Nanobody variants against a Lactobacillales VRR-NUC domain protein

The target is a VRR-NUC domain protein from Lactobacillales.

Target sequence: MLPEKKVENEIKKYLDHIGAYHIKIHGSAFMPAGTPDILACVKGVFVGIEVKKPKGGRVSDLQKLKIKQIEQAGGIGIVANDVLVVQERFEREHLV

Starting nanobody, numbered sequentially along the chain: QVQLVESGGGLVQAGGSLRLSCAASGSGFTVLAMGWYRQAPGKQRELVAAIFSETNIKYGDFVKGRFTISRGNAKNTVYLQMNSLSVEDTAVYYCGALVVLETDDLQDYWGQGTQVTVSS

In silico complex, binder last:
Amino acid sequence: MLPEKKVENEIKKYLDHIGAYHIKIHGSAFMPAGTPDILACVKGVFVGIEVKKPKGGRVSDLQKLKIKQIEQAGGIGIVANDVLVVQERFEREHLV
Amino acid sequence: QVQLVESGGGLVQAGGSLRLSCAASGSGFTVLAMGWYRQAPGKQRELVAAIFSETNIKYGDFVKGRFTISRGNAKNTVYLQMNSLSVEDTAVYYCGALVVLETDDLQDYWGQGTQVTVSS
């Protein structure tokens, strides 16, 4: 199992545990470039999660732009190399 | 799982027409969009046409009104009508589908491709 896939699976499991609706976006020729790996709805809030491997993951300029666009629209954008990053952000936002 | 099968490619003279077809089959998925990409040797794959709904269709800039994508009567079937073909349209044409799997994953699936060769 790729390290990034392990992080992704842990995030999906956490999202299931807290009752969040979520879908996984595999890179698509039919979708806008830079779409986050996981899109979720958490207590009515739109959440985009870009998944990275535990070490050495890079964030592209396009990924940064998409995160900023989500935040500007009132959603939450997360770049996560560990499920704890997601958990801590949701706790900080009082979603859990 | 999702399987896509293209047909209708072949050799055609410049100015001629071809009609490509593609069907997505299998179980455990819902099709959100279907379309065609093409790739000539040494070039990047490029959008030819995509249909998301009867009112949401996109074409590559090079198409310039010559090609038309449509849905067939059979489930998960699309056609690409290609008119006024030129040598520059020579490529392998790939059918693709964006689907939602039962796992709620959104993922592309691709056919093996069909060769279109336009001779002068």

Every structure and outcome here is a computed prediction, with no binding measured.

Trial 1. Versus the starting nanobody, our first working design, the Q107A variant is predicted to be the weaker binder. Q107, in CDR3, rests against target H26, and with alanine there the complex cannot be modelled with confidence. A methyl group is probably too short to cover the histidine ring, and Q107 stays.

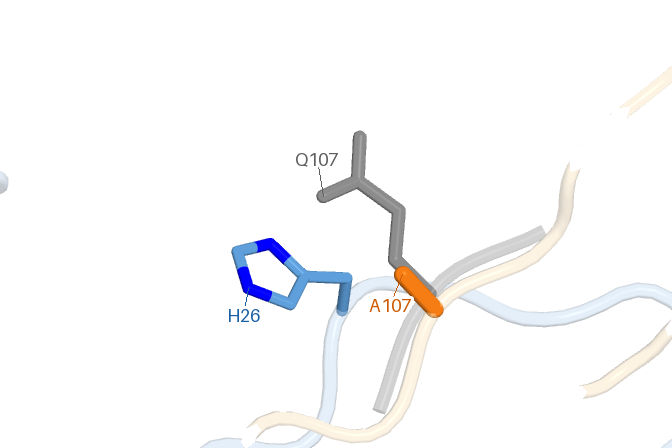
Q107A beside target H26, with the old side chain in gray, the new one in orange and the target in blue. These views use one predicted model apiece and draw its polar contacts as dashes; the text counts only contacts that most of the models share.

Trial 2. After L106I, the nanobody is expected to bind as before. L106, in CDR3, hydrogen-bonds through its main chain to the backbone of target K24 and H26, while its side chain lies on target I23 and I25. Isoleucine keeps the backbone pairing and the I25 contact, and loses I23 at no apparent cost. The working design keeps leucine.

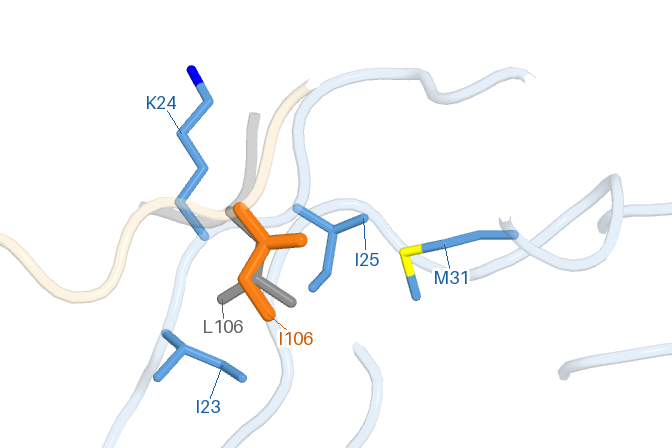
L106I with target I23, K24, I25 and M31.

Trial 3. Here the substitution is L106H, and predicted binding is diminished. No reliable arrangement of the complex emerges, so we can only reason from what leucine does. Histidine is considerably more polar and is presumably a poor partner for the hydrocarbon side chains of target I23 and I25. It is not carried forward.

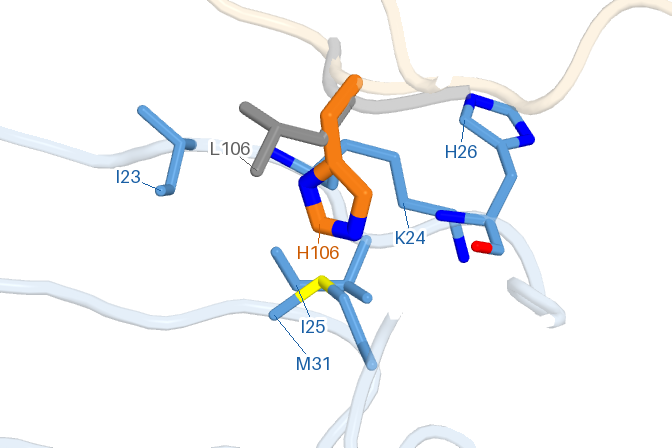
L106H laid onto the working design's pose, with target I23, K24, I25, H26 and M31.

Trial 4. With F52Y, predicted affinity goes up. F52, in CDR2, sits against target F30, a loop residue that also touches the nanobody's A33, A50, L98, D108 and W110. Tyrosine preserves the ring contact and adds a hydrogen bond to the backbone of F30. The hydroxyl is the only chemical difference, so that bond is the likely source of the gain. Y52 enters the working design.

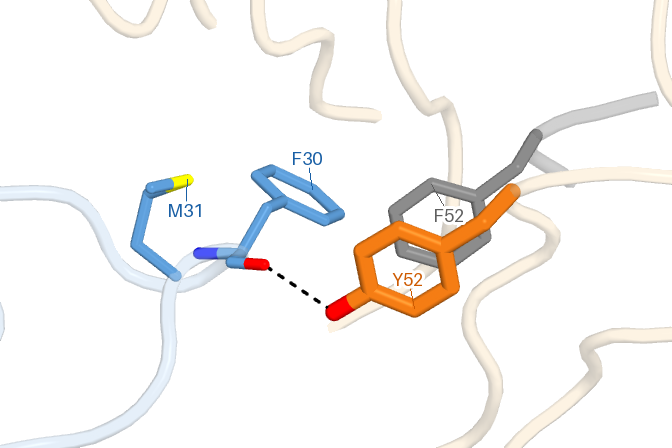
F52Y with target F30 and M31.

Trial 5. If D108V is tested, it is expected to come out far behind the working design. D108, in CDR3, lies against target S28 and F30 and hydrogen-bonds to S28 and the backbone of target A29. The valine variant has no dependable bound structure. Its side chain cannot accept hydrogen bonds, which probably leaves polar groups on this target loop without a partner. D108 stays.

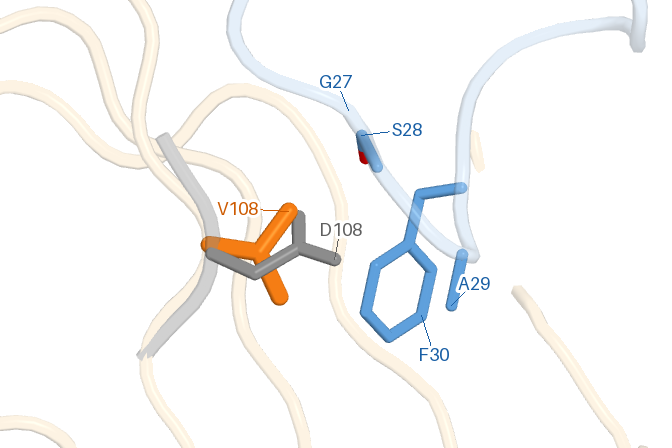
D108V laid onto the working design's pose, with target G27, S28, A29 and F30.

Trial 6. Versus the working design, the Q107T variant is predicted to be an equally good binder. Threonine leans on target H26, as glutamine does. Taken with the alanine result, this suggests that the position needs enough side chain to meet the histidine, but has no special need for an amide. Q107 is retained.

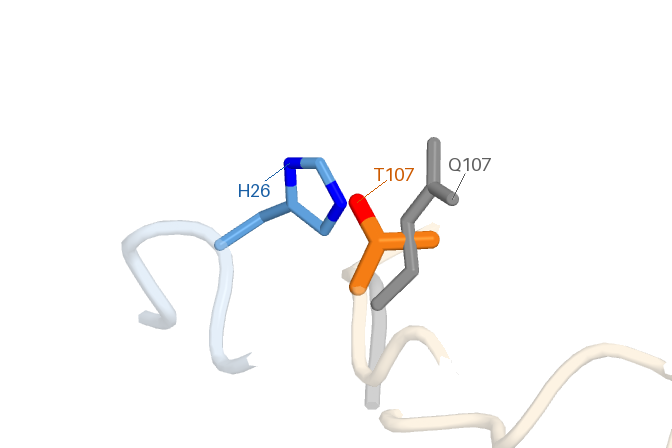
Q107T with target H26.

Trial 7. After Y52Q, the nanobody is expected to bind more loosely. Tyrosine offers target F30 both a ring and a hydrogen bond to its backbone, whereas the glutamine variant cannot be placed reliably. Glutamine can form hydrogen bonds too, so I infer that a polar tip is insufficient without the rigid aromatic surface behind it. Y52 stays.

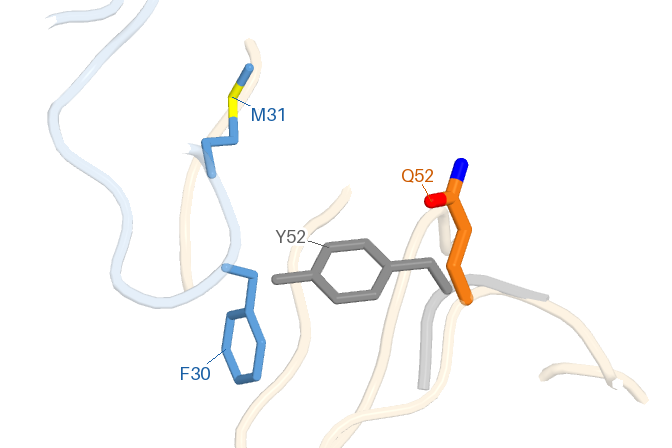
Y52Q with target F30 and M31.

Trial 8. Here we look at Y52V, which reduces predicted binding. The bound arrangement is again uncertain. Valine is hydrophobic, but it has no hydroxyl and is probably too short to reproduce tyrosine's contact with target F30. The working design keeps tyrosine.

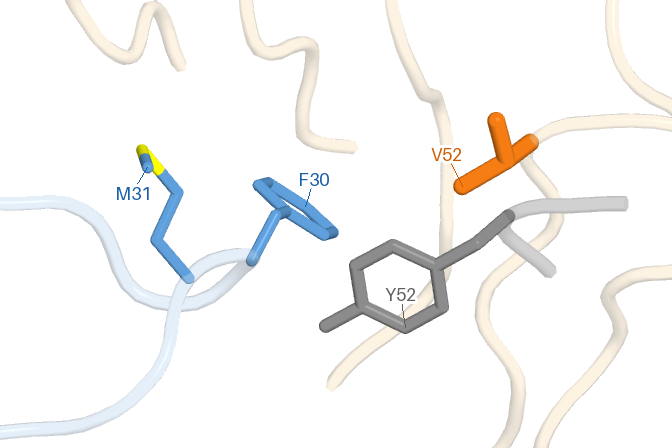
Y52V with target F30 and M31.

Trial 9. With L106Y, predicted affinity is unchanged. Like leucine, tyrosine covers target I23 and I25 and maintains the backbone pairing with target K24 and H26. There is evidently room for a ring, so histidine's difficulty is more plausibly polarity than size: tyrosine, despite its hydroxyl, presents a broad nonpolar face. L106 remains.

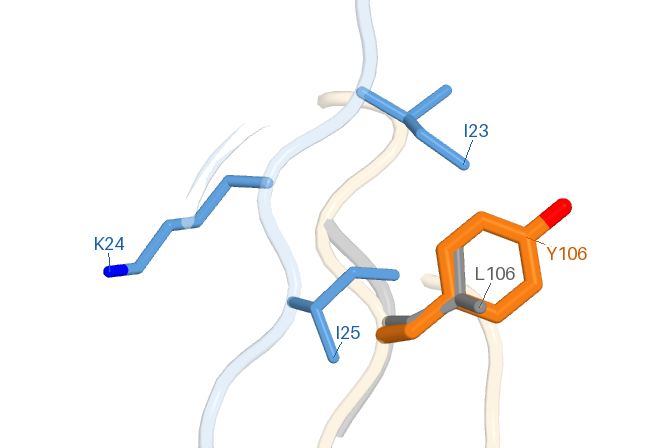
L106Y with target I23, K24 and I25.

Trial 10. If G96V is tested, it is predicted to fall behind the working design. G96, at the base of CDR3, only grazes target F30, and the valine variant yields no trustworthy complex. That faint contact does not explain the loss. A branched side chain might crowd F30 or disturb the footing of CDR3, but either is conjecture. G96 stays.

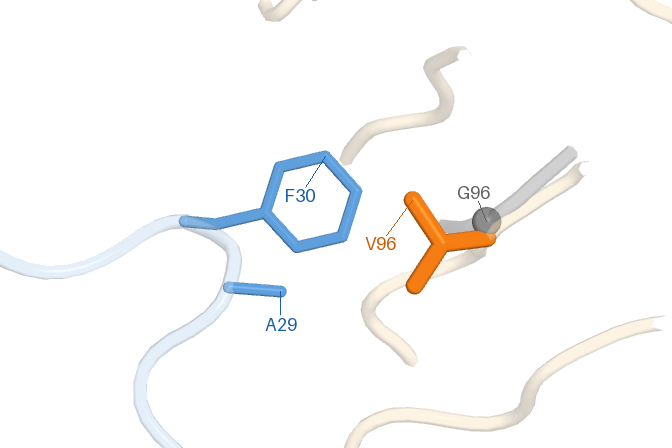
G96V with target A29 and F30.

Trial 11. Versus the working design, the D104R variant is predicted to be the stronger binder. D104, in CDR3, engages the target only through a main-chain hydrogen bond to the backbone of K24. Arginine keeps that bond, forms a salt bridge with target D16 and lies along target Y21 and I23. Its positive charge and long side chain probably both help, though this trial cannot separate them. R104 joins Y52 in the working design.

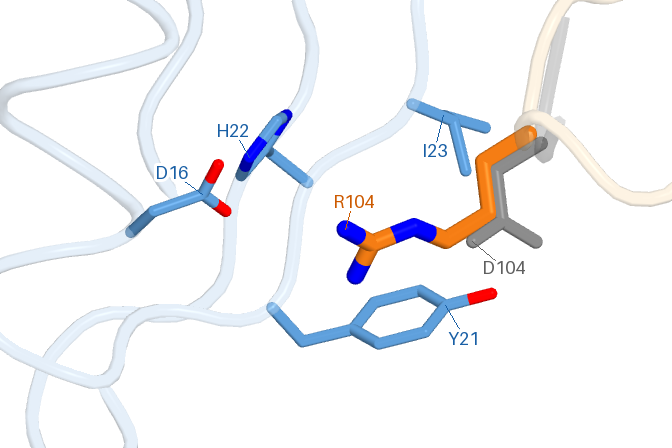
D104R with target D16, Y21, H22 and I23.

Trial 12. After D108E, the nanobody is expected to bind far more loosely. Glutamate looks well accommodated locally, touching target G27 through F30 and hydrogen-bonding to the backbone of S28, A29 and F30. However, aspartate's bond to the S28 side chain is gone, and the nanobody's R104 loses its contact with target I23 and its backbone bond to target K24. My reading is that the extra methylene fits only by shifting CDR3 against the target strand. D108 is kept.

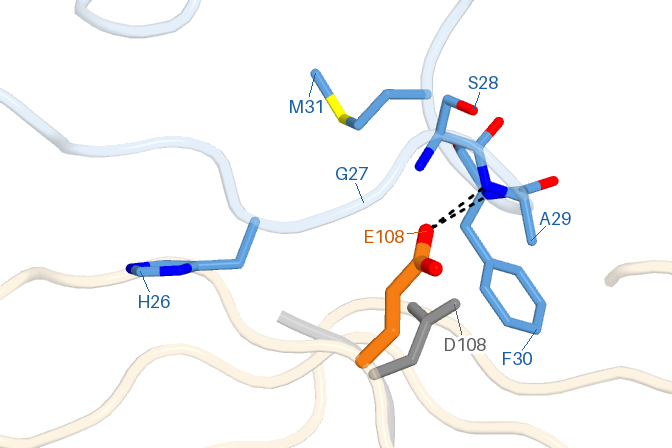
D108E with target H26, G27, S28, A29, F30 and M31.

Trial 13. Here the substitution is D105E, and predicted binding is unaffected. In the working design, D105 of CDR3 touches target H26 and hydrogen-bonds to it. Glutamate keeps a hydrogen bond to H26 while resting against target K24 instead. The lengthening that is so costly at 108 seems to be absorbed here by an even exchange of contacts. D105 stays.

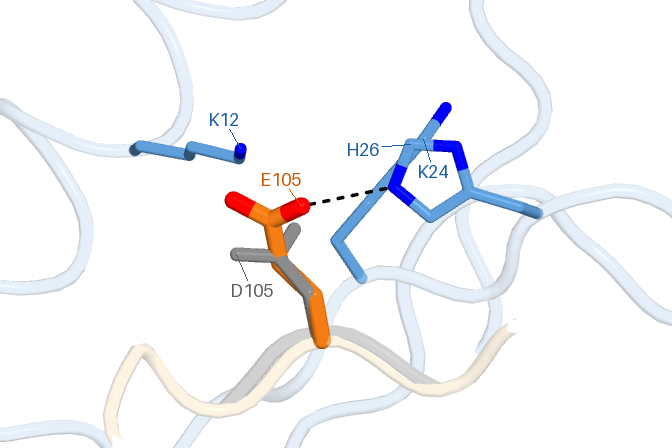
D105E with target K12, K24 and H26.

Trial 14. With D108H, predicted affinity drops sharply. The variant has no convincing placement on the target. Histidine is bulkier than aspartate and lacks its negative charge, so it probably cannot reproduce the close hydrogen bonding to target S28 and A29. Together with valine and glutamate, it suggests that both the carboxylate and its short reach matter. D108 remains.

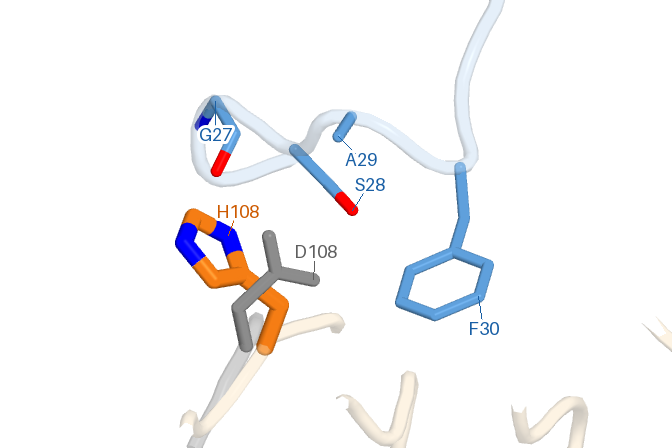
D108H with target G27, S28, A29 and F30.

Trial 15. If L106I is tested again, now alongside Y52 and R104, it is expected to come out level with the working design. As in trial 2, isoleucine holds the backbone bonds to target K24 and H26 and the contact with target I25, but gives up target I23. That last contact again appears dispensable from this position, and leucine is retained.

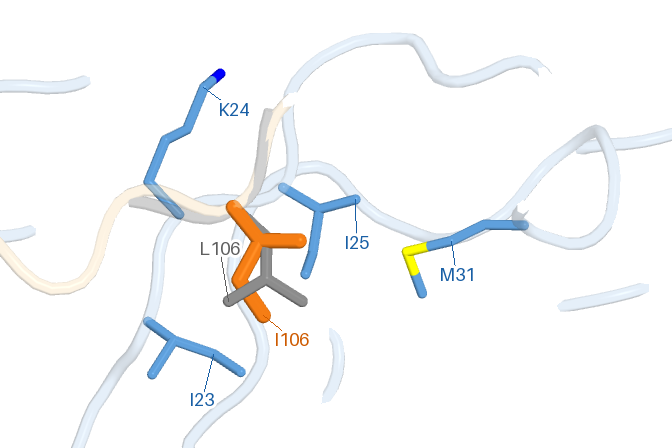
L106I with target I23, K24, I25 and M31.

Trial 16. Versus the working design, the V100L variant is predicted to bind more strongly. V100, in CDR3, makes no consistent contact with the target, whereas the longer leucine reaches target I23. Meanwhile the nanobody's L106 exchanges its contact with I23 for one with target M31. The gain plausibly comes from the leucines together covering more of this hydrophobic surface. L100 is carried forward.

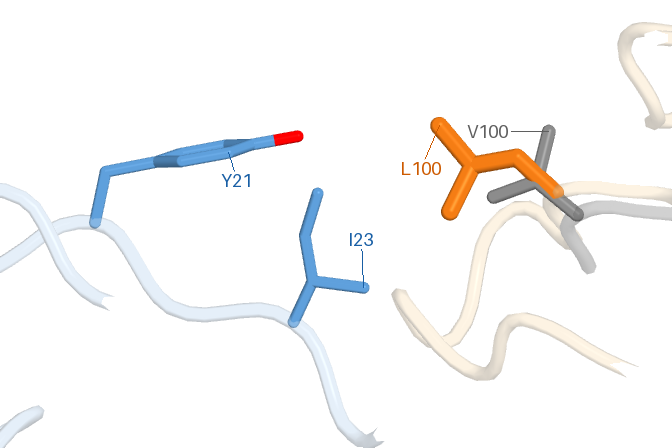
V100L with target Y21 and I23.

The best design overall carries F52Y+V100L+D104R. It is predicted to bind far better than the starting nanobody, and its interface is modelled with confidence.

Final sequence: QVQLVESGGGLVQAGGSLRLSCAASGSGFTVLAMGWYRQAPGKQRELVAAIYSETNIKYGDFVKGRFTISRGNAKNTVYLQMNSLSVEDTAVYYCGALVLLETRDLQDYWGQGTQVTVSS

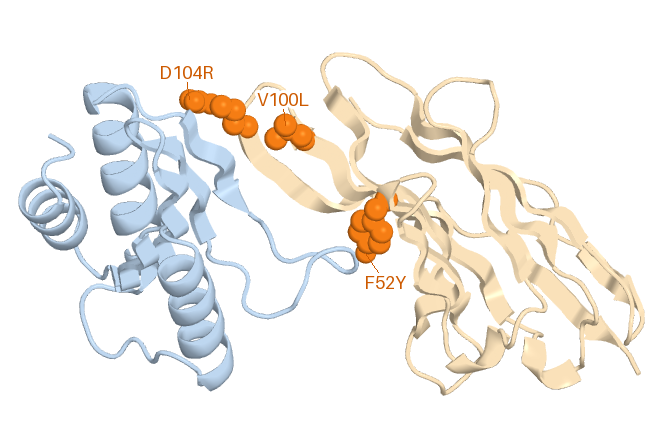
The whole final complex, with the target in pale blue, the nanobody in pale orange and the side chains of F52Y+V100L+D104R as orange spheres.

The predictions favor a binder that holds the target's S28 to M31 loop while pairing CDR3 with the preceding strand. At the loop, the most demanding position tried is the nanobody's 108, where aspartate hydrogen-bonds to target S28 and A29. Tyrosine is preferred at 52, meeting target F30 with both a ring and a hydroxyl. The nanobody's A33, Y37, A50, L98 and W110 complete the surface around target A29 and F30, although their preferences are untested.

Along the strand, the modelled interface rests on backbone bonds from nanobody positions 104 and 106. The favored side chains are arginine at 104 to reach target D16 and Y21, leucine at 100 to reach target I23, and a sizeable, mostly nonpolar residue at 106, where leucine, isoleucine and tyrosine fare alike in designs with V100. Beside target H26, either aspartate or glutamate serves at 105, and either glutamine or threonine at 107.

The predictions argue against glutamine or valine at 52, valine in place of G96, histidine at 106 and alanine at 107. Above all, they argue against replacing D108, even with a residue as similar as glutamate.